Designing a minibinder against SsrA-binding protein

A leucine at the end of a short helix was the landmark of this site, a greasy side chain on a surface otherwise rich in charged and polar groups. It belonged to the target, bacterial SsrA-binding protein, which partners tmRNA in rescuing stalled ribosomes. The starting binder was a helical minibinder of 83 residues. All structures and outcomes here came from a structure prediction model, and no binding was measured.

Target sequence: MSAEISVNRKALRDYHILERFEAGLELKGTEVKSIRLGLANINNAFARVENGQAYVYDIDIQPYVRASFEQHESKRIRRLLLHKQEIDRLFGQTQIKGHTLVALRLYWKDARVKIEIAVGKGKEAGDKRQDLKAKATKRETDREVARFNKKHA

Starting binder sequence: SIDLIIALMAATLLKIIDLKEKGLDKKLIEKLRKIFEKLFKIWEKKQKEYDKEHGNDPNDPDSKWWKKVANQMKKRFKELFAQ

Predicted structure:
């Protein structure tokens, strides 16, 4: 039975998801305990392929005991456990302009931690003026809804 | 210390999780539930005292870390007992 641990909502907002892969994750025992305690956050995580291996960056797994000499670093680089064919596929995808590797979610499967890695293509990224315009329009829309609600209170 | 309270909260919650996974000892689980709730209240009090003594600085790295961990554990705790 699978149970969700953390979802990268930023990645789901910012990327068109082209392809998904289920990977294992190389973890320290203290990190597994932290995950059980709810101390993992994947919201900024991304992946890279280097020297024939896949790694995930910026998964935040907080230590639960600071004074312990066995404590892990919260955002250390962690190795992804994937078949070689999958690593080769991911590497090829990173060579395509505009494609990036993101981590989408972290979950339990059969009492093991799994991570979903995706090939994403950035949504039209770069027009910060249009993004600011969209926020301003939303803010104005939110004000109109608030005024309407006051009128009907 | 606040580090000790956090460690005790974690140990208590890990034990609850272990017992619930094994489907055992409903009475002990309920005792541990109450202990966790008490520890969280103690943490809240100590955290408030610490913040006041340190100028209520929102960027205090120890305060940020303690709050992050305590609140994440509380969320997990609530999920375990949701009906």
């Amino acid at each position: 039975m699978s149970a969700e641990i953390s979802v990268n909502r930023k990645a789901l907002r910012d990327y068109h998801i082209l392809e998904r892969f289920e990977a294992g994750l190389e973890l320290k025992g203290t990190e597994v305990k932290s995950i059980r305690l709810g101390l993992a956050n994947i919201n900024n995580a991304f992946a890279r392929v280097e020297n024939g291996q896949a790694y995930v960056y910026d998964i935040d797994i907080q230590p639960y005991v600071r004074a312990s000499f066995e404590q892990h670093e919260s955002k250390r680089i962690r190795r992804l456990l994937l078949h070689k064919q999958e690593i080769d596929r991911l590497f090829g995808q990173t060579q395509i302009k505009g494609h990036t590797l993101v981590a989408l979610r972290l979950y339990w499967k059969d009492a093991r931690v799994k991570i979903e890695i995706a090939v994403g293509k950035g949504k039209e990224a770069g027009d910060k003026r249009q993004d600011l315009k969209a926020k301003a329009t939303k803010r104005e829309t939110d004000r109109e809804v608030a005024r309407f609600n006051k009128k009907h209170a | 210390s606040i580090d000790l309270i956090i460690a005790l909260m974690a140990a208590t919650l890990l034990k609850i999780i272990d017992l619930k996974e094994k489907g055992l000892d409903k009475k002990l689980i309920e005792k541990l539930r109450k202990i966790f709730e008490k520890l969280f209240k103690i943490w809240e009090k100590k955290q408030k005292e610490y913040d006041k003594e340190h100028g209520n600085d929102p960027n205090d790295p120890d305060s940020k870390w303690w709050k992050k961990v305590a609140n994440q554990m509380k969320k997990r705790f609530k999920e375990l007992f949701a009906q």

On the target, that leucine was Leu37, which shared its helix with Lys33 and Arg36. The rest of the site lay in loops: Gly38 and Leu39, and the stretch of Gln62, Pro63, Tyr64, Val65 and Arg66. The binder met this surface with helices 1 and 3.

A script chose the changes, all of them in the binder. Each variant was built from and compared with the reference, meaning the leading design at that point, initially the starting one.

1. Ile17Trp, in helix 1, was predicted to be deleterious. In the reference, the binder's Ile17 lay against the target's Arg36, whose long side chain offers a nonpolar stem below its charged tip. With tryptophan, the model could not place the binder reliably, so no new contacts could be read. Indole rings often stack well with arginine, but this one may have been too bulky for the space. Ile17 was kept.

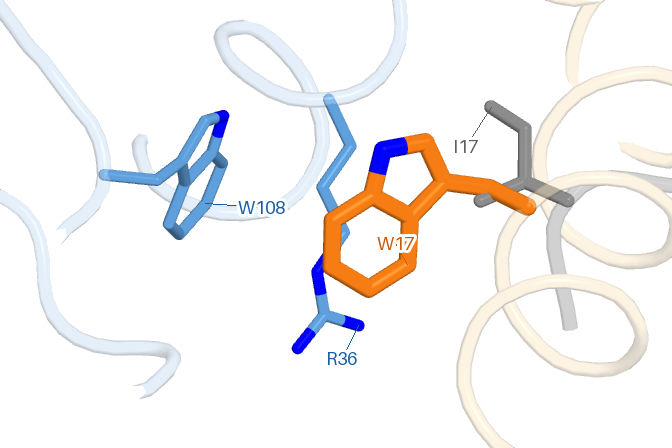
Ile17Trp near the target's Arg36 and Trp108, with the old side chain gray, the new one orange and target residues blue, as in all the close-ups. These views use one predicted model apiece and draw its polar contacts as dashes; some don't hold up in repeat predictions, and the text doesn't count them.

2. With Arg76Glu, in helix 3, the modelled interaction got weaker. The binder's arginine had hydrogen-bonded to the backbone of the target's Arg36 and rested against Leu37 and Gly38; glutamate retained only the Leu37 contact. Elsewhere, the binder's Lys68 and Gln72 gained hydrogen bonds to the target's Gln62 and Gly38 backbone, respectively, and Trp65 met the target's Val65, while the binder's Ala10 lost Leu37 and Trp65 lost its bond to Gln62. Carbonyls at the end of a helix welcome a positive hydrogen-bond donor, which probably explained why arginine suited this spot better. It stayed.

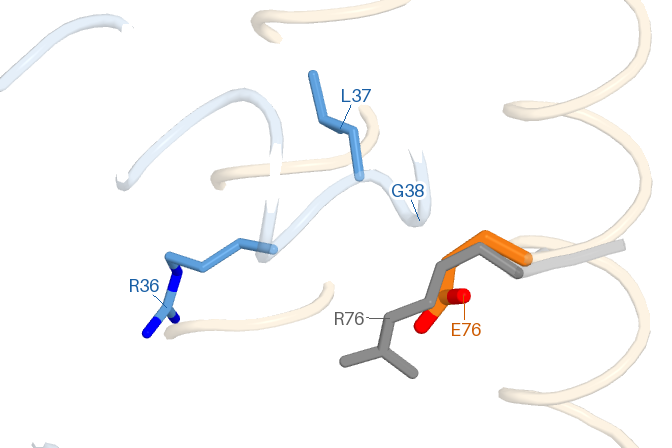
Arg76Glu beside the target's Arg36, Leu37 and Gly38.

3. Trp65Gln and Val69Ile, both in helix 3, were together predicted to be neutral. The binder's Trp65 had hydrogen-bonded to the target's Gln62 and leaned on Pro63 and Arg66, whereas glutamine both touched Arg66 and hydrogen-bonded to it. Isoleucine at 69 met the target's Leu39 just as valine had. The new bond may have offset the lost ring contact, and the extra carbon preserved a nonpolar pairing, although opposing effects could not be excluded. Neither change was adopted.

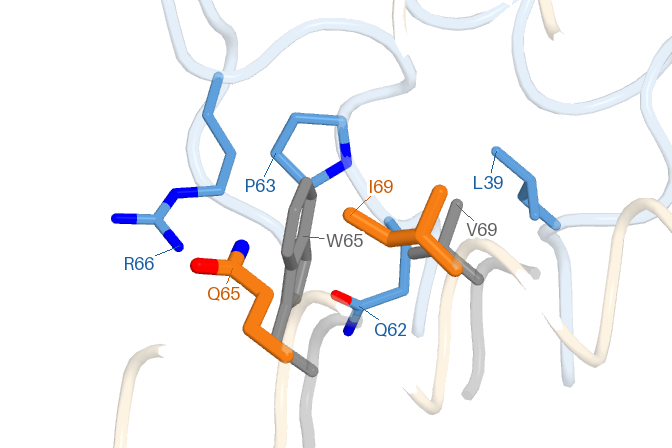
Trp65Gln and Val69Ile with the target's Leu39, Gln62, Pro63 and Arg66.

4. Leu13Phe with Ile17Leu, in helix 1, made the binder much less likely to bind, by the model. The binder's Leu13 had been in contact with the target's Leu37, and Ile17 with Arg36. The variant had no dependable docking position. Both replacements were hydrophobic, suggesting that shape mattered as well as greasiness, though their effects could not be separated. The pair was discarded.

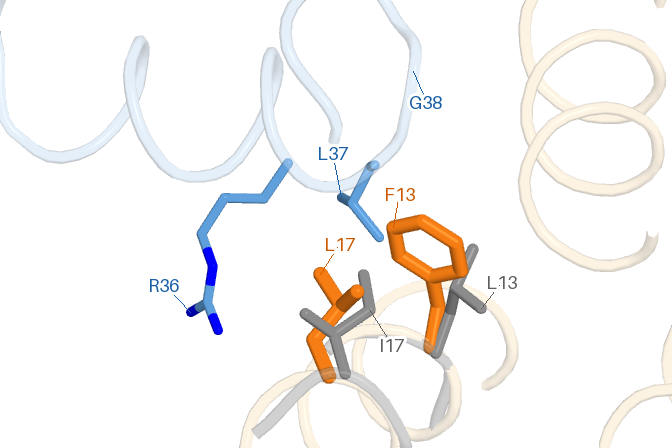
Leu13Phe and Ile17Leu, overlaid on the reference's pose, with the target's Arg36, Leu37 and Gly38.

5. The helix 1 pair Leu14Met and Asp18His was predicted to destabilize the complex severely. The binder's Leu14 had nestled among the target's Lys33, Arg36 and Leu37, while Asp18 only grazed Arg36. How the variant would sit was left uncertain. Methionine swapped a branched side chain for a more flexible one, and histidine removed a negative charge near an arginine; either could have been costly. The reference stood.

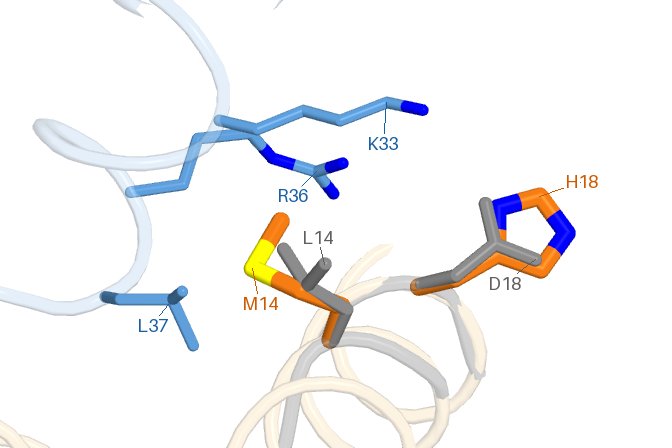
Leu14Met and Asp18His, superimposed on the reference's pose, near the target's Lys33, Arg36 and Leu37.

6. Ala10Glu, in helix 1, weakened the modelled interaction. The methyl group of the binder's Ala10 had fitted against the target's Leu37 and Tyr64, and with glutamate the model found no convincing arrangement. A longer, charged side chain presumably had trouble both fitting between these residues and staying hydrated there. The change was dropped.

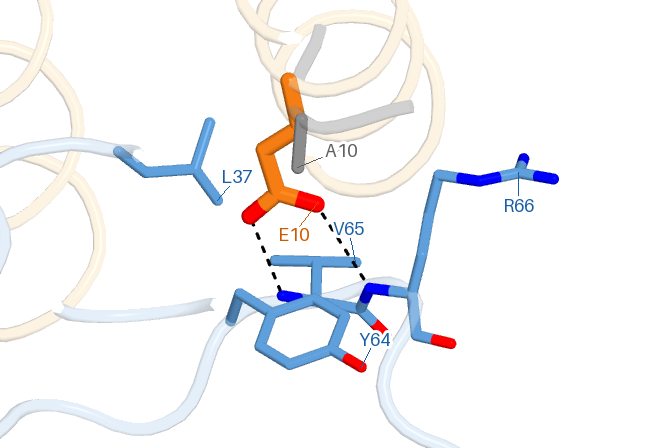
Ala10Glu among the target's Leu37, Tyr64, Val65 and Arg66.

7. Ile17Asp in helix 1, combined with Trp65Asp in helix 3, was predicted to be deleterious. The binder's Ile17 had covered part of the target's Arg36, and Trp65 had engaged Gln62, Pro63 and Arg66. Although each aspartate replaced a residue next to a target arginine, no trustworthy complex emerged. Opposite charge was perhaps poor compensation for lost nonpolar surface, and aspartate is also a weak helix former. Neither change could be blamed alone, and neither was kept.

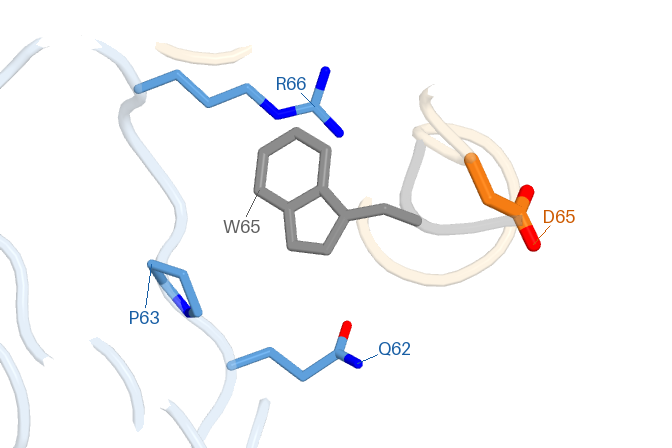
Trp65Asp next to the target's Gln62, Pro63 and Arg66.

8. Carrying Asp3Asn in helix 1 and Met73Ala in helix 3, the binder was less likely to bind, by the model. Its Asp3 had formed a salt bridge with the target's Arg66, and its Met73 had reached Leu37. The variant's placement was unreliable. Asparagine lacks the charge for that bridge and alanine lacks methionine's reach, so either loss, or both, could have accounted for the result. The original residues remained.

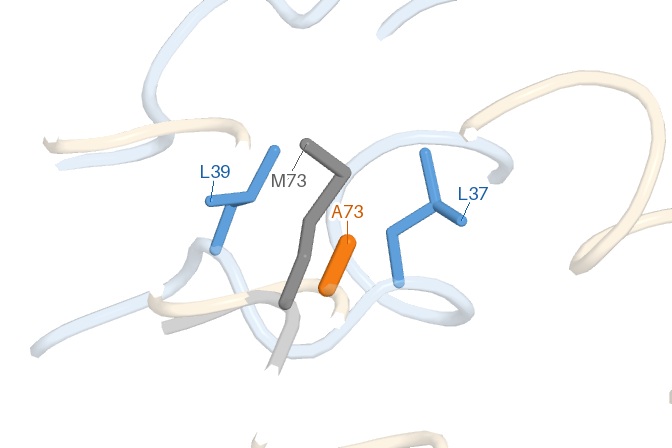
Met73Ala facing the target's Leu37 and Leu39.

9. Asp18Glu and Glu21Gln, in helix 1, made the modelled interaction far weaker. The binder's Asp18 had only brushed the target's Arg36, but Glu21 had made a salt bridge to it. The model settled on no clear binding mode for the variant. Neutralizing position 21 was a plausible cause, since an amide cannot form an ion pair, but the longer acid at 18 might also have contributed. Both changes were set aside.

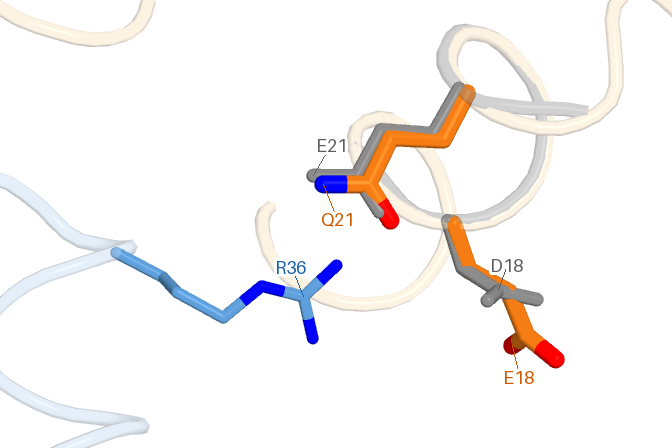
Glu21Gln and Asp18Glu, placed on the reference's pose, around the target's Arg36.

10. Ala10Tyr in helix 1 and Trp66Asp in helix 3 were jointly predicted to be strongly deleterious. The binder's Ala10 had sat against the target's Leu37 and Tyr64, and its Trp66 against Arg66. The variant could not be docked with any certainty. A large ring probably crowded the space that had held a methyl group, while aspartate took away a broad aromatic surface. The share due to each was unknown, and the reference was unchanged.

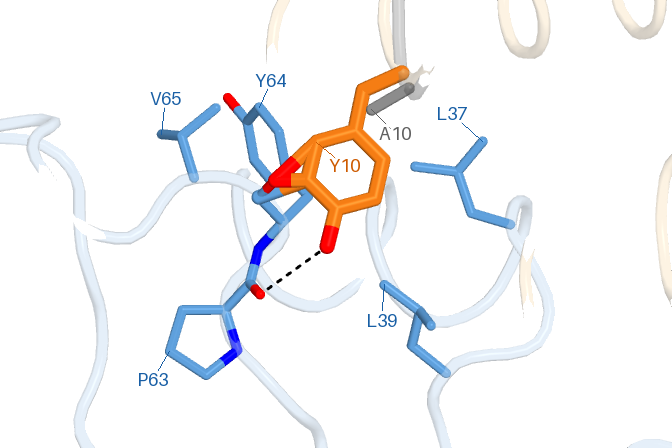
Ala10Tyr with the target's Leu37, Leu39, Pro63, Tyr64 and Val65.

11. Val69Gln, in helix 3, was predicted to destabilize the complex. The binder's valine had made a hydrophobic contact with the target's Leu39, and with glutamine the binder's position became doubtful. A leucine side chain offers an amide no hydrogen-bond partner, so this position seemed to need nonpolar character, consistent with the tolerance of isoleucine in variant 3. Valine was retained.

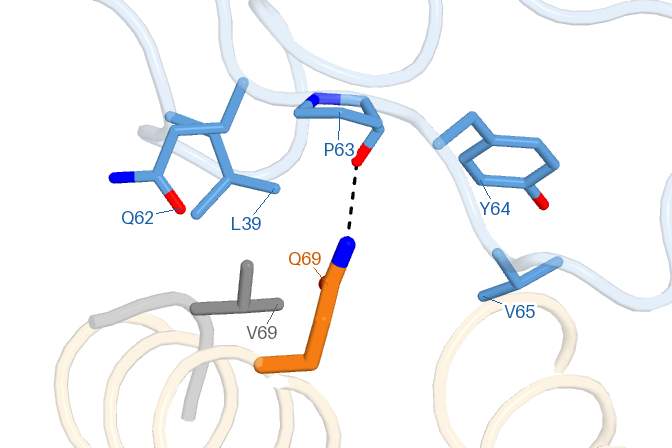
Val69Gln near the target's Leu39, Gln62, Pro63, Tyr64 and Val65.

12. By the model, Ala10Asp with Asp18Leu, both in helix 1, left the binder far less likely to bind. Its Ala10 had touched the target's Leu37 and Tyr64, and Asp18 had been at the fringe of Arg36. No credible pose resulted. Aspartate put a charge into a snug, largely nonpolar spot, echoing variant 6, although the loss of the acid at 18 may have added to the damage. The variant went no further.

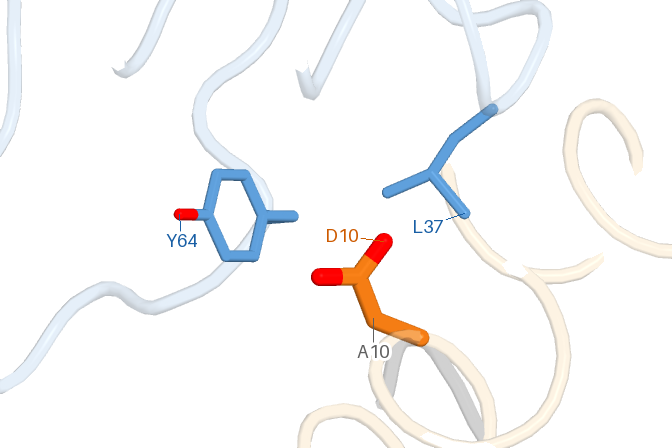
Ala10Asp, overlaid on the reference's pose, beside the target's Leu37 and Tyr64.

13. After Val69Lys, in helix 3, the modelled interaction got much weaker. The binder's Val69 had rested on the target's Leu39, and the lysine variant lacked a well-defined bound position. Isoleucine had been tolerated here in a double change, glutamine had hurt, and lysine hurt more, an order that fitted the rising cost of burying a polar and then a charged group. Val69 stayed again.

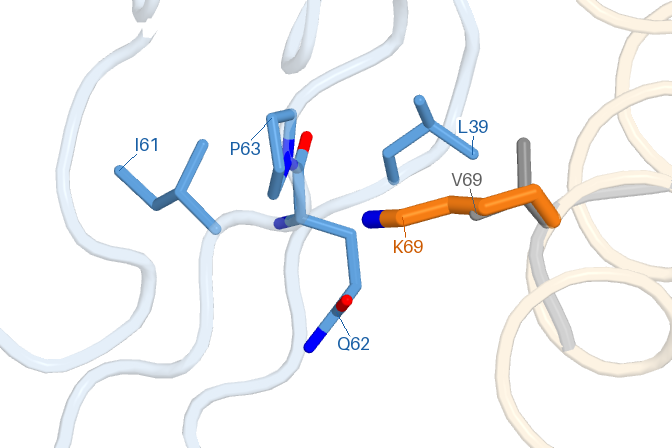
Val69Lys, superimposed on the reference's pose, with the target's Leu39, Ile61, Gln62 and Pro63.

14. Lys68Asn together with Met73Gln, in helix 3, was predicted to be highly deleterious. The binder's Lys68 had formed a salt bridge with the target's Asp60 and lain along Gln62, while Met73 had contacted Leu37. The model gave no firm placement for the variant. As in variant 8, a hydrophobic partner of Leu37 was replaced, which cast suspicion on position 73, but both times another change came with it. This pair was also discarded.

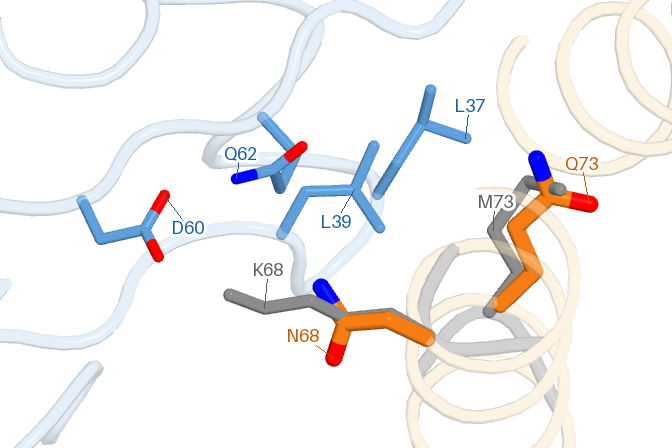
Met73Gln and Lys68Asn, placed on the reference's pose, with the target's Leu37, Leu39, Asp60 and Gln62.

15. Glu21Asp in helix 1, with Lys68Ser in helix 3, was predicted to be beneficial. The binder's shorter acid at 21 preserved the salt bridge to the target's Arg36. Serine at 68 gave up the bridge to the target's Asp60 and hydrogen-bonded to Gln62 instead. The binder's Gln72 also gained a hydrogen bond to Gln62, while Trp65 lost its own. Shorter side chains have less freedom to lose on binding, which may have helped, but neither change could be credited separately. The Asp60 bridge was evidently dispensable in this setting, and the variant became the reference.

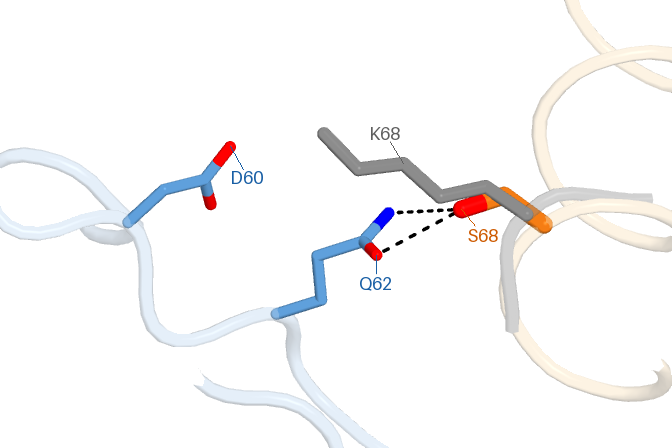
Lys68Ser by the target's Asp60 and Gln62.

16. With Ala10Gly, in helix 1, the modelled interaction got stronger. The binder's alanine had pressed against the target's Leu37 and Tyr64, whereas glycine scarcely reached them. The contacts alone did not explain the gain, and glycine usually costs helix stability. Since every larger residue tried here had appeared in a poorer variant, one reading was that space was tight and removing the methyl let the surfaces settle together. Gly10 was carried into the new reference.

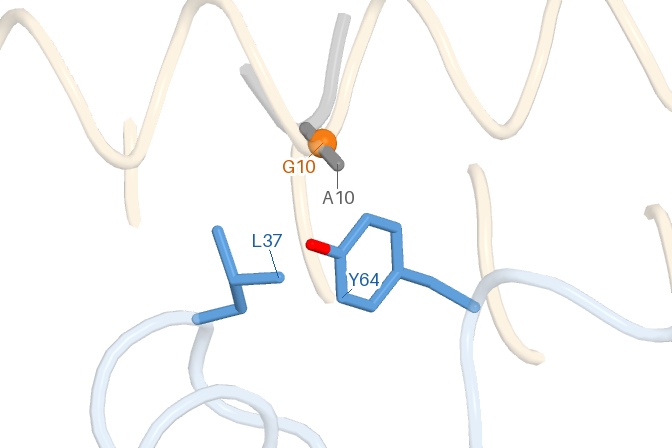
Ala10Gly opposite the target's Leu37 and Tyr64.

17. Ile17Tyr, in helix 1, made the binder less likely to bind, by the model. The binder's tyrosine lay against the target's Arg36 just as isoleucine had, so the contacts showed no obvious cause. Tryptophan had also fared poorly, as had leucine and aspartate in double changes, suggesting a preference for isoleucine's particular compact, nonpolar shape. Ile17 remained in the reference.

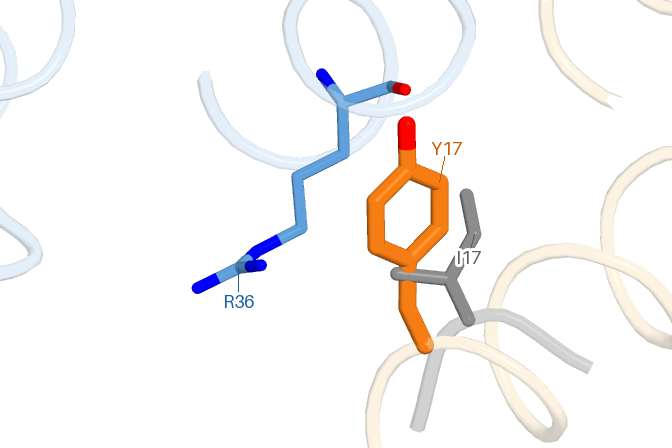
Ile17Tyr alongside the target's Arg36.

18. Trp65Tyr and Gln72Lys, both in helix 3, were predicted to stabilize the complex. In the reference, the binder's Trp65 had touched the target's Tyr64 and Arg66; tyrosine kept the Arg66 contact, lost Tyr64 and hydrogen-bonded to the Pro63 backbone. Lysine at 72, like glutamine before it, lay against the target's Leu39 and hydrogen-bonded to Gln62. The binder's Trp66 no longer met Arg66. Tyrosine's combination of a ring and a hydroxyl plausibly suited this loop, but the gain belonged to the pair, and both changes entered the reference.

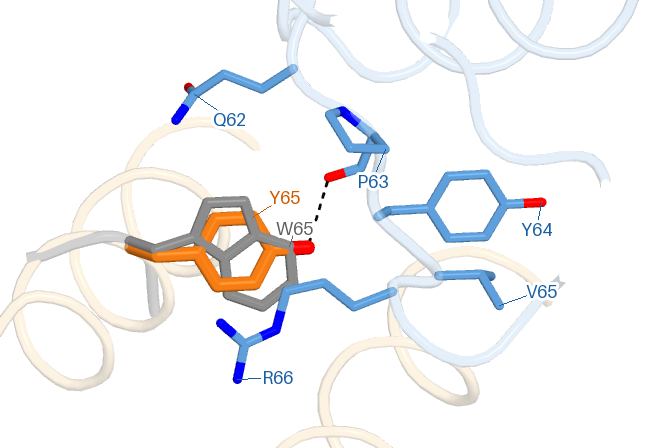
Trp65Tyr along the target's Gln62, Pro63, Tyr64, Val65 and Arg66.

19. Ala7Tyr in helix 1, paired with Arg76Gln in helix 3, was predicted to destabilize the complex greatly. The binder's Ala7 had only skimmed the target's Tyr64 and Val65, while Arg76 had bonded to the Arg36 backbone and lain across Leu37 and Gly38. The variant's docking was unresolved. Tyrosine may have collided with the loop, and glutamine lacked arginine's reach and charge, as glutamate had in variant 2. The two effects could not be disentangled, and neither change was kept.

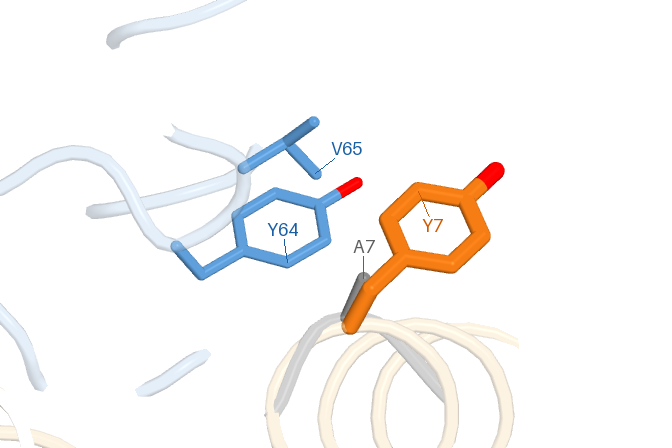
Ala7Tyr, overlaid on the reference's pose, near the target's Tyr64 and Val65.

The best design overall was variant 18, which differed from the start by Ala10Gly, Glu21Asp, Trp65Tyr, Lys68Ser and Gln72Lys. It was predicted to be far more likely to bind than the starting design, and the model was confident of its interface.

Final binder sequence: SIDLIIALMGATLLKIIDLKDKGLDKKLIEKLRKIFEKLFKIWEKKQKEYDKEHGNDPNDPDSKYWKSVANKMKKRFKELFAQ

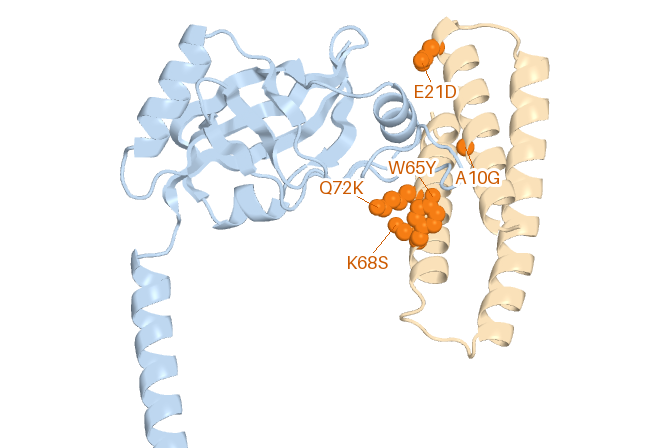
The whole final complex, with the target pale blue, the binder pale orange and the side chains that differ from the start as orange spheres.

For this target, the predictions favored a closely fitted nonpolar center. The binder's Leu13, Leu14 and Met73 surrounded the target's Leu37, its Ile6 and Leu14 met Tyr64, its Ile17 covered Arg36, and its Val69 lay against Leu39, Gln62 and Tyr64. Single changes supported isoleucine at 17, a nonpolar residue at 69 and the smallest possible residue at 10; evidence for 13, 14 and 73 came only from paired changes.

Around that center, the predictions favored acids facing the target's arginines, with the binder's Asp21 at Arg36 and its Asp3 and Asp62 at Arg66. The binder's Arg76 supplied a long, positive donor to the Arg36 backbone, while Tyr65, Ser68 and Lys72 offered hydrogen bonds to the target's Pro63 backbone and Gln62. In the binder, the model argued against bulk or charge at 10, aromatic rings at 17, polar or charged groups at 69 and an acid at 76, and, less conclusively, against removing the charge at 3 or 21.